A β-sheet face covered in threonines and charged side chains is an awkward surface to bind. Its polar groups are already satisfied by water, so a binder must replace the hydrogen bonds it disrupts while covering the scattered nonpolar patches. Such a face, with its bordering loops, was the site for a nanobody designed against an Ig-like C2-type domain of human IgLON family member 5. All structures and binding effects here came from computation, not experiment.

Target sequence: PARIVNISSPVTVNEGGNVNLLCLAVGRPEPTVTWRQLRDGFTSEGEILEISDIQRGQAGEYECVTHNGVNSAPDSRRVLVTVNYP

Starting nanobody: QVQLAETGGGLVQPGGARTLSCAASESLRNVIFMGWYRQAPGKPRELVAEIWSDGNIRYGDSLKGRFTISRDNAANTVNLQMNNLAPEDTALYYCNAMFFLGGRHYNYWGQGTQVTVSS

Co-folded model of the target and the binder:
């Protein structure tokens, strides 16, 4: 079954900055990885989520979701993104 | 192409109850998670509740324990029981689900069903 083996640490960034989140998973068959912004349910396919010019409303928990089709629970992990602003 | 159809919205009195239902056009055996978001006028969309394929359930922070989500595999639906409704619960409620199909994640949204709480 799919298993997350590496994920970005929590991130603190100033408003207007850039954020890259990485999530690596292993399993057979090769797992699919999607990032999700939990607050509004927005998703981005792939191991890397890039956020440019981050705004305060994009702060919060982001979740890596992975599955490889094996009849087992999917694996997921959350990463907190904190956005500083004056 | 998976379709999500919400039902159960409408006008309700404060303190009342309502059940929303979301029917999927694809078997829920392929779902990763399925649940509900809501968006009140002038506010960002927020998680209400979701249920994962392993049975794990998550609720949004602002619900105060008033909502319950359940999954009916035979009916291919996810249901949201809402109790003790207040004007702050007035919103467009969206069904959201992620499916694992053909080796890929697909994230789907319904068109939304309006719940309006007013005297």
């Amino acid at each position: 079954p799919a298993r997350i083996v590496n994920i970005s640490s929590p991130v603190t960034v100033n408003e207007g900055g850039n954020v890259n989140l990485l999530c690596l998973a292993v399993g057979r068959p090769e797992p699919t990885v999607t990032w999700r912004q939990l607050r509004d349910g927005f998703t981005s396919e792939g191991e890397i989520l890039e956020i440019s010019d981050i705004q305060r409303g994009q702060a919060g928990e982001y979740e890596c979701v992975t599955h490889n089709g094996v009849n087992s629970a999917p694996d997921s992990r959350r990463v907190l993104v904190t956005v500083n602003y004056p | 192409q998976v379709q999500l159809a919400e039902t159960g919205g409408g006008l309700v009195q404060p303190g009342g109850a309502r059940t929303l239902s979301c029917a999927a056009s694809e078997s829920l055996r392929n779902v990763i998670f399925m649940g509900w978001y809501r968006q009140a006028p002038g506010k960002p969309r927020e998680l209400v509740a979701e249920i994962w394929s392993d049975g794990n359930i998550r609720y949004g922070d602002s619900l105060k324990g008033r909502f319950t989500i359940s999954r009916d595999n035979a009916a291919n639906t996810v249901n949201l029981q809402m109790n003790n409704l207040a004007p702050e619960d007035t919103a467009l409620y969206y069904c959201n689900a992620m499916f694992f199909l053909g080796g890929r994640h697909y994230n789907y949204w319904g068109q939304g069903t309006q719940v309006t709480v007013s005297s």

Residues are numbered sequentially along each chain, not by an antibody scheme. In the starting model, the binder's CDR1 and CDR2 lay over target R36, E63 and P74, its CDR3 crossed the strands bearing target T32, T34 and T43, and its framework met target L38 to G41. Each variant was made from, and compared with, the best design so far, called the baseline.

The first variant, F100Y, added a hydroxyl to a CDR3 ring that rested against target H67, N68 and G69. Predicted affinity was essentially unchanged, and the baseline stayed. Tyrosine kept those contacts and hydrogen-bonded to the N68 backbone, a bond perhaps worth little more than the bonds to water it replaced.

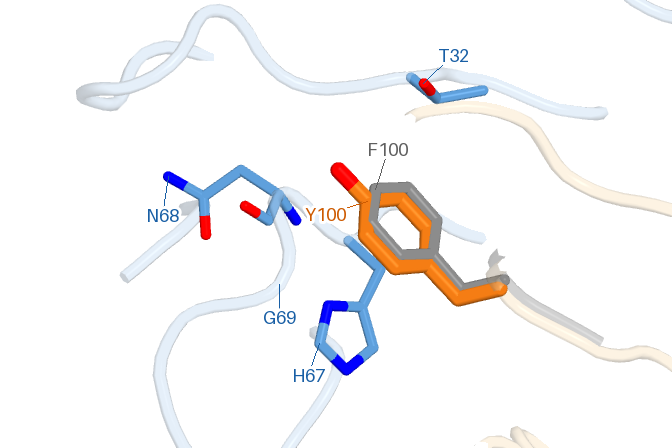
F100Y beside target H67, N68 and G69, with the old side chain gray, the new one orange and target residues blue. The close-ups each come from a single predicted structure, whose polar contacts are dashed; the description keeps to bonds found in a majority of the models.

I32K+S53N changed a CDR1 isoleucine that lay against target H67 and P74, and a CDR2 serine that grazed P74. The pair ranked far lower and was dropped. No reliable bound arrangement emerged. Putting a charge into a largely nonpolar contact may have been costly, but the two mutations were not separated.

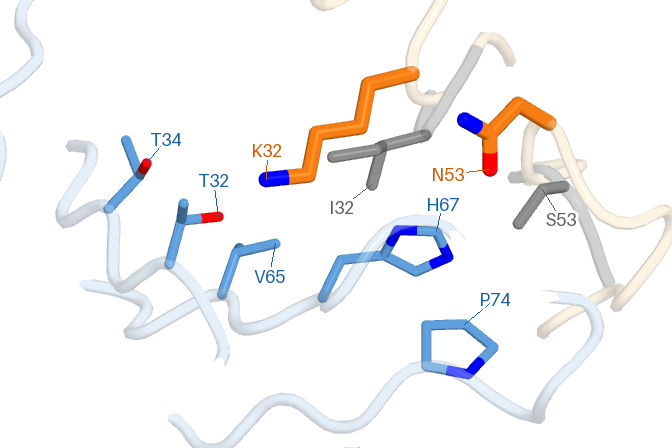
I32K+S53N with target V65, H67 and P74.

In R58I+F100N, the CDR2 arginine had formed a salt bridge with target E63 while close to the like charges of target R36 and R78, and the phenylalanine had covered target H67 to G69. The predicted effect was strongly negative, so neither was kept. Binder I58 only brushed R78, while N100 hydrogen-bonded to H67 without reaching N68 or G69. The lost salt bridge, the reduced packing or both could have been responsible.

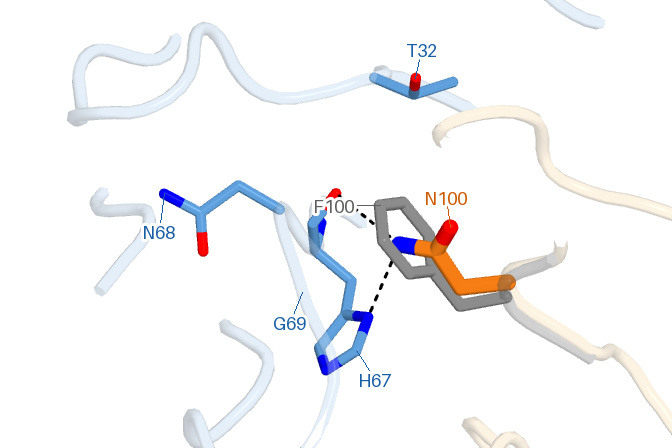
F100N with target T32, H67, N68 and G69.

Y106P replaced a CDR3 tyrosine that had no consistent contact with the target. The variant ranked level with the baseline and was set aside. Proline made a glancing contact with target E45, and binder H105 lost its contact with target V65. Apparently the loop could accommodate a more restricted backbone here.

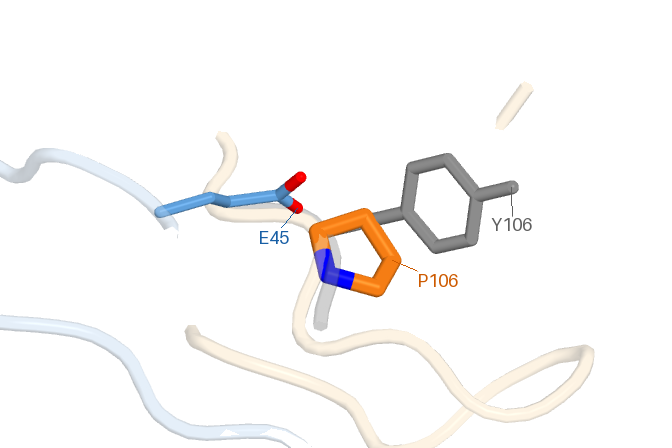
Y106P near target E45.

W52V put a small branched side chain in place of the CDR2 tryptophan spanning target E63, V65, P74 and S76. Predicted affinity decreased, and tryptophan stayed. Valine made no lasting contact, presumably because it was too short to reach the surface that the indole had covered.

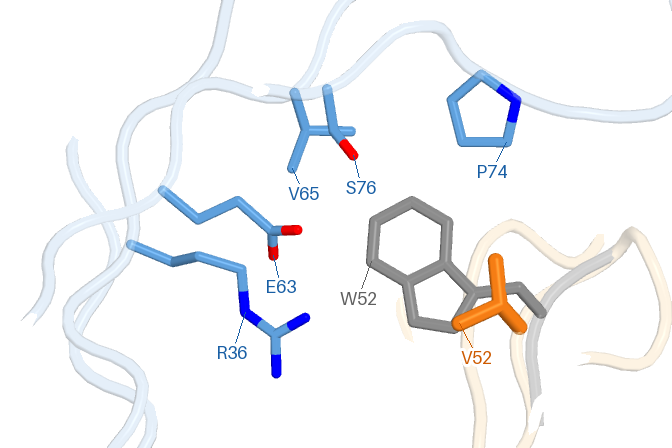
W52V with target E63, V65, P74 and S76.

F33D+H105L altered two loops. In CDR1, F33 had leaned on target R36. In CDR3, H105 had touched target T32, V33, T34, V65 and T66, with a hydrogen bond to T34. The combination was expected to reduce affinity sharply and was discarded. The complex could not be modelled with confidence. Aspartate removed an aromatic surface and leucine removed a hydrogen-bonding group, and either might have mattered.

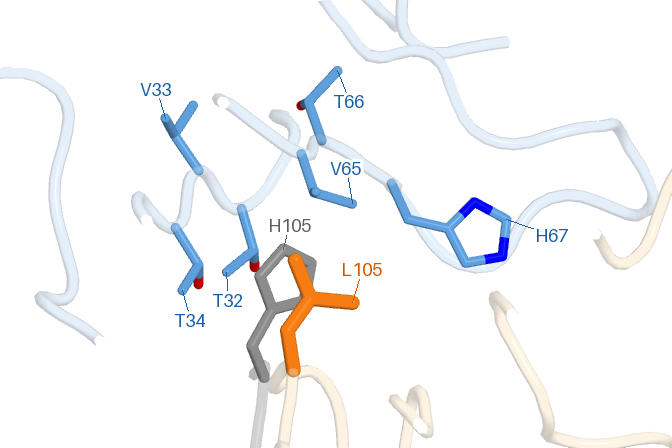
H105L with target T32, V33, T34, V65 and T66.

F33Q changed only the ring lying against target R36, substituting a flexible amide. This variant ranked far below the baseline and was rejected. It gave no dependable structure to inspect, but the size of the effect suggested that the ring mattered more than its modest contact implied.

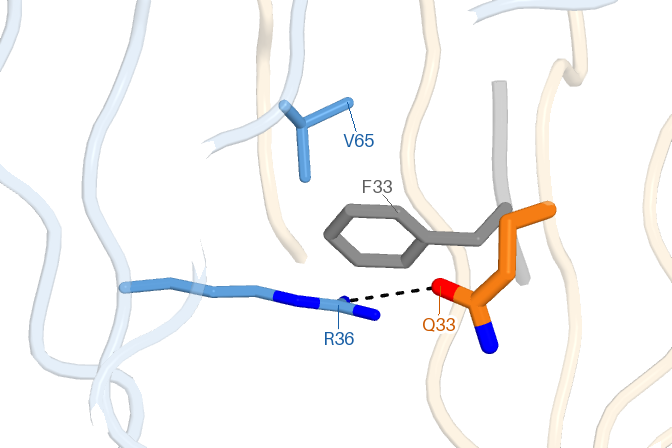
F33Q with target R36 and V65.

R104F exchanged a CDR3 arginine, salt-bridged to target E45, for an aromatic residue. The predicted effect was neutral, and arginine was retained. Phenylalanine only skimmed target T32. The salt bridge therefore seemed to contribute little, as is common when water competes for both charges.

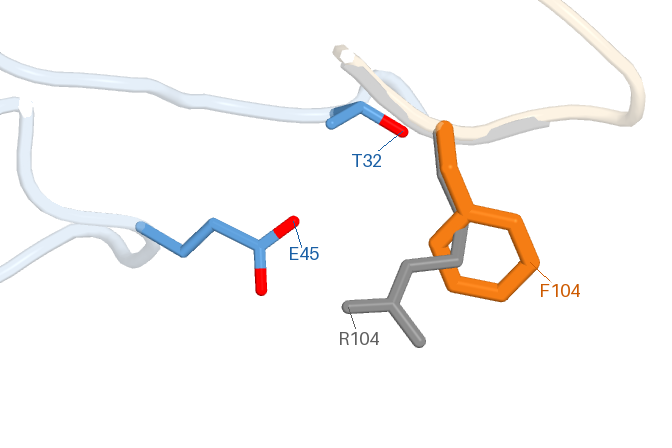
R104F with target T32 and E45.

With F33S, the binder's ring beside target R36 became a small hydroxyl-bearing side chain. Predicted affinity fell steeply, leaving the baseline in place. Serine scarcely reached R36, and framework Y37 lost its hydrogen bonds to R36 and the target L38 backbone. The ring may thus have helped position the arginine for other binder residues.

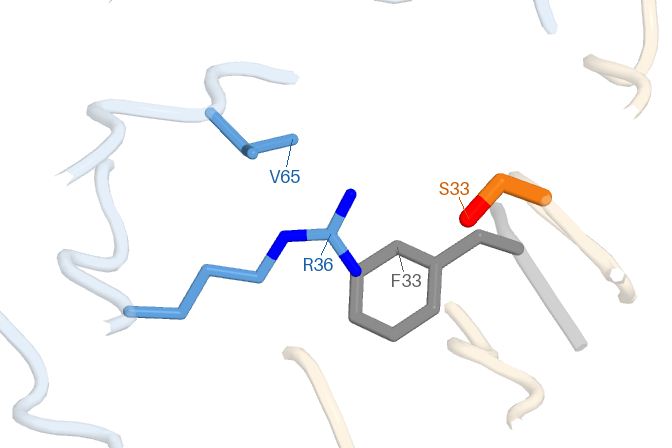
F33S with target R36 and V65.

M98L introduced a shorter, branched side chain where a CDR3 methionine had contacted target T34 and T43. It ranked higher and became the baseline. Leucine touched target V65 only lightly, and contacts from binder D54 to target A73 and binder H105 to target T66 disappeared. The contacts did not explain the gain, although leucine's lower flexibility might have helped.

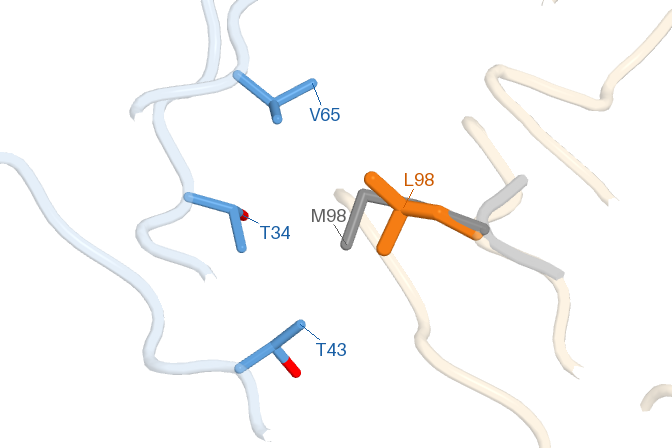
M98L with target T34, T43 and V65.

On the M98L background, F33K placed a positive charge where the phenyl ring had met target R36. The predicted effect was large and negative, and the mutation was dropped. No trustworthy binding mode was found. Repulsion from R36 was plausible, but neutral glutamine and serine had also fared badly, making loss of the ring the simpler explanation.

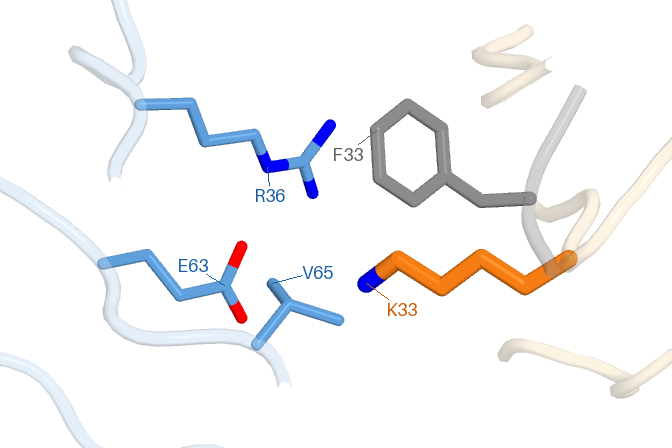
F33K with target R36, E63 and V65.

G103R gave a long side chain to a CDR3 glycine whose backbone hydrogen-bonded to target T32. Predicted affinity increased, making M98L+G103R the baseline. Arginine preserved that bond and added one to the backbone of target E30. Binder R104 also settled against target E45, although binder L47 lost its backbone bond to target R39. Extending the interface to the E30 loop probably outweighed the losses.

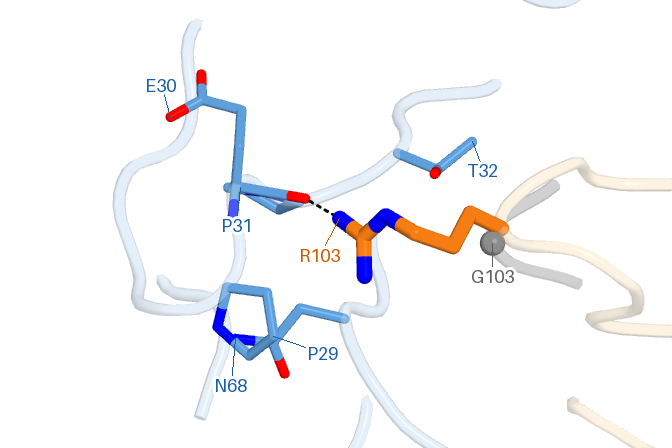
G103R with target P29, E30, P31 and T32.

W52Y substituted a phenol for the indole covering target E63, V65, P74 and S76. It ranked much lower and was not kept. Tyrosine hydrogen-bonded to target R36 and E63 but packed only against E63, and binder R58 lost a hydrogen bond to S76. The new polar bonds apparently could not compensate for the uncovered surface.

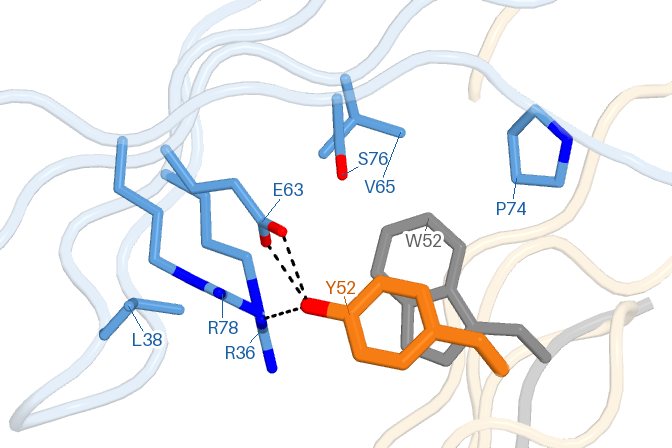
W52Y with target R36, E63, V65, P74 and S76.

W52F offered the same target patch, from E63 across to P74, a plain phenyl ring. A large decrease in predicted affinity ruled it out. Phenylalanine retained only the P74 contact, and binder Y37 lost its hydrogen bond to target R36. Aromatic character alone seemed insufficient at this position.

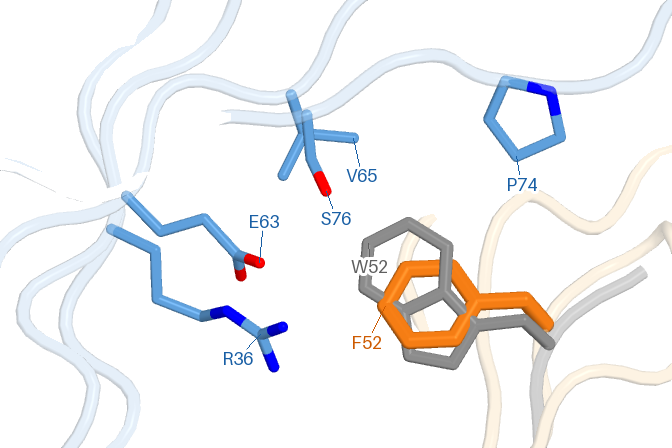
W52F with target R36, E63, V65, P74 and S76.

W52R replaced the tryptophan with a cation, next to the acidic target E63 that the indole had touched. This was expected to reduce affinity greatly, and the baseline stood. Arginine formed a salt bridge with E63, but it also approached the positive target R36 and gave up the indole's packing. Together, the substitutions at this position suggested a need for tryptophan's broad, flat shape.

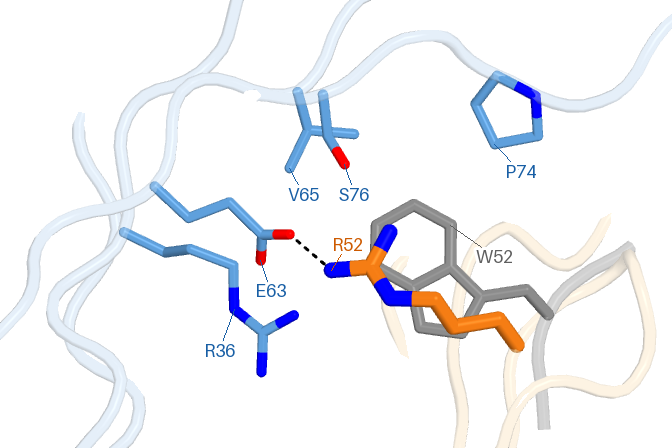
W52R with target R36, E63, V65, P74 and S76.

F100T shrank the CDR3 side chain lying along target H67, N68 and G69. The ranking hardly moved, and phenylalanine remained. Threonine touched and hydrogen-bonded to H67, while binder H105 gained contacts with target E45 and T66. These may have offset the missing ring. This tolerance also cast suspicion on R58I in the earlier R58I+F100N pair, though both the substitution and the baseline differed.

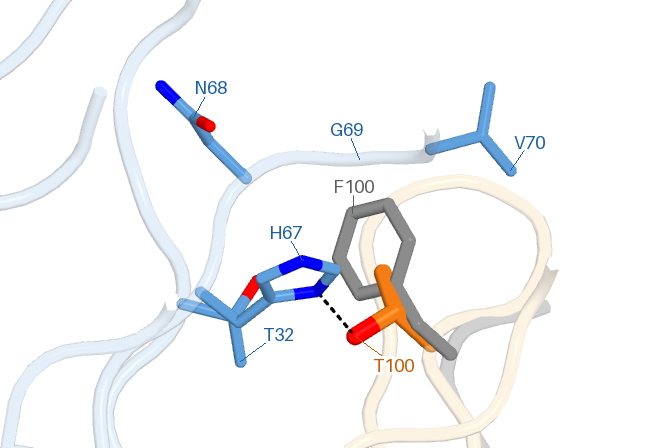
F100T with target H67, N68, G69 and V70.

F33Y+H105Q modified the ring against target R36 and replaced the histidine that now touched target T32, V33 and T34 and hydrogen-bonded to T34. The predicted effect was positive, and both mutations joined the baseline. Binder Y33 kept the packing against R36 and added a hydrogen bond to it. Binder Q105 bonded to the T32 and T34 side chains and to the backbones of target T32 and V65, while binder L98 closed against V65. Tyrosine plausibly suited its position because it preserved the ring, and glutamine because its amide could both donate and accept hydrogen bonds among the threonines. Neither was tested alone, so the credit belonged to the pair.

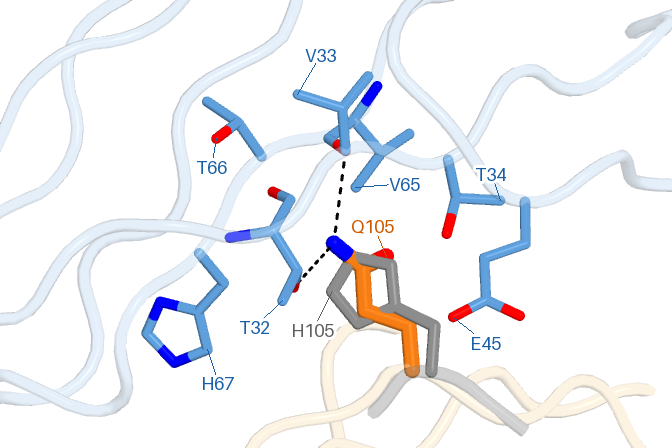
H105Q with target T32, T34, V65 and T66.

I32V trimmed one carbon from the CDR1 side chain resting on target H67 and P74. Predicted affinity stayed about the same, and the mutation was not adopted. Valine kept both contacts, which probably explained the tolerance. Elsewhere, binder Y37 gained a hydrogen bond to the target G41 backbone and binder Y33 lost its bond to target R36, hinting that the latter was not essential.

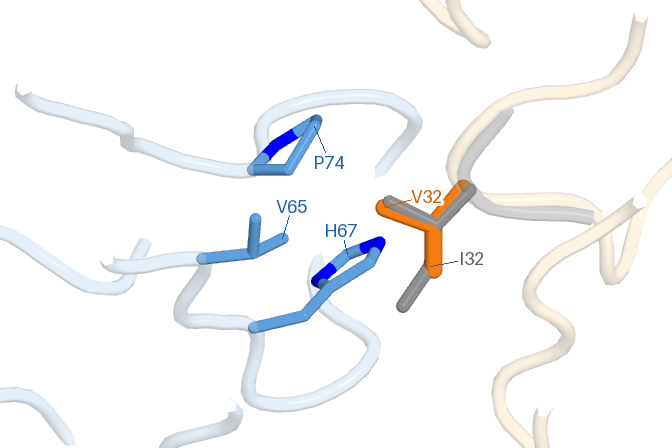
I32V with target V65, H67 and P74.

The best design overall was F33Y+M98L+G103R+H105Q. It ranked far higher than the starting nanobody, and its interface was predicted with confidence.

Final sequence: QVQLAETGGGLVQPGGARTLSCAASESLRNVIYMGWYRQAPGKPRELVAEIWSDGNIRYGDSLKGRFTISRDNAANTVNLQMNNLAPEDTALYYCNALFFLGRRQYNYWGQGTQVTVSS

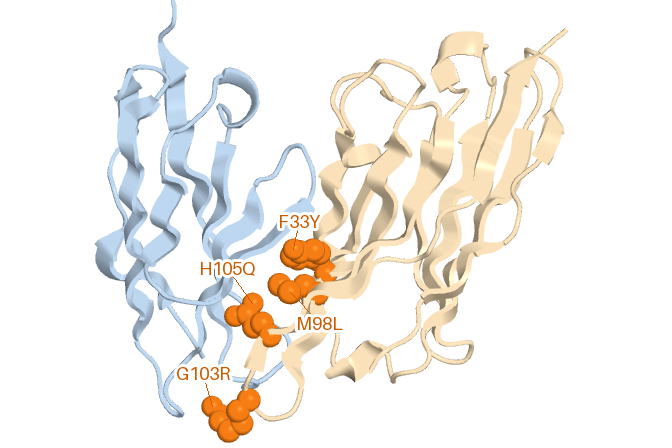
The final complex, with the target pale blue, the binder pale orange and the side chains that differ from the start as orange spheres.

For this target, the predictions favored a pair of aromatic anchors with polar contacts around them. Binder position 33 needed a ring against target R36, either phenylalanine or, as in the best design, tyrosine. Position 52 needed tryptophan to span target E63, V65, P74 and S76. In CDR3, the preferred residues were leucine at 98, arginine at 103 reaching the target E30 backbone and, in company with Y33, glutamine at 105 among the threonines. Binder Y37 and E50 also engaged target R36, but were never varied.

The models allowed more freedom at binder positions 100, 104 and 106, and accepted either isoleucine or valine at 32. They disfavored nonaromatic polar or charged residues at 33 and every replacement tried at 52, even those that gained hydrogen bonds or a salt bridge. I32K, S53N, R58I, F100N and H105L warranted caution, although each appeared only within an unfavorable pair. Above all, the predictions argued against trading the aromatic packing at 33 or 52 for a polar contact.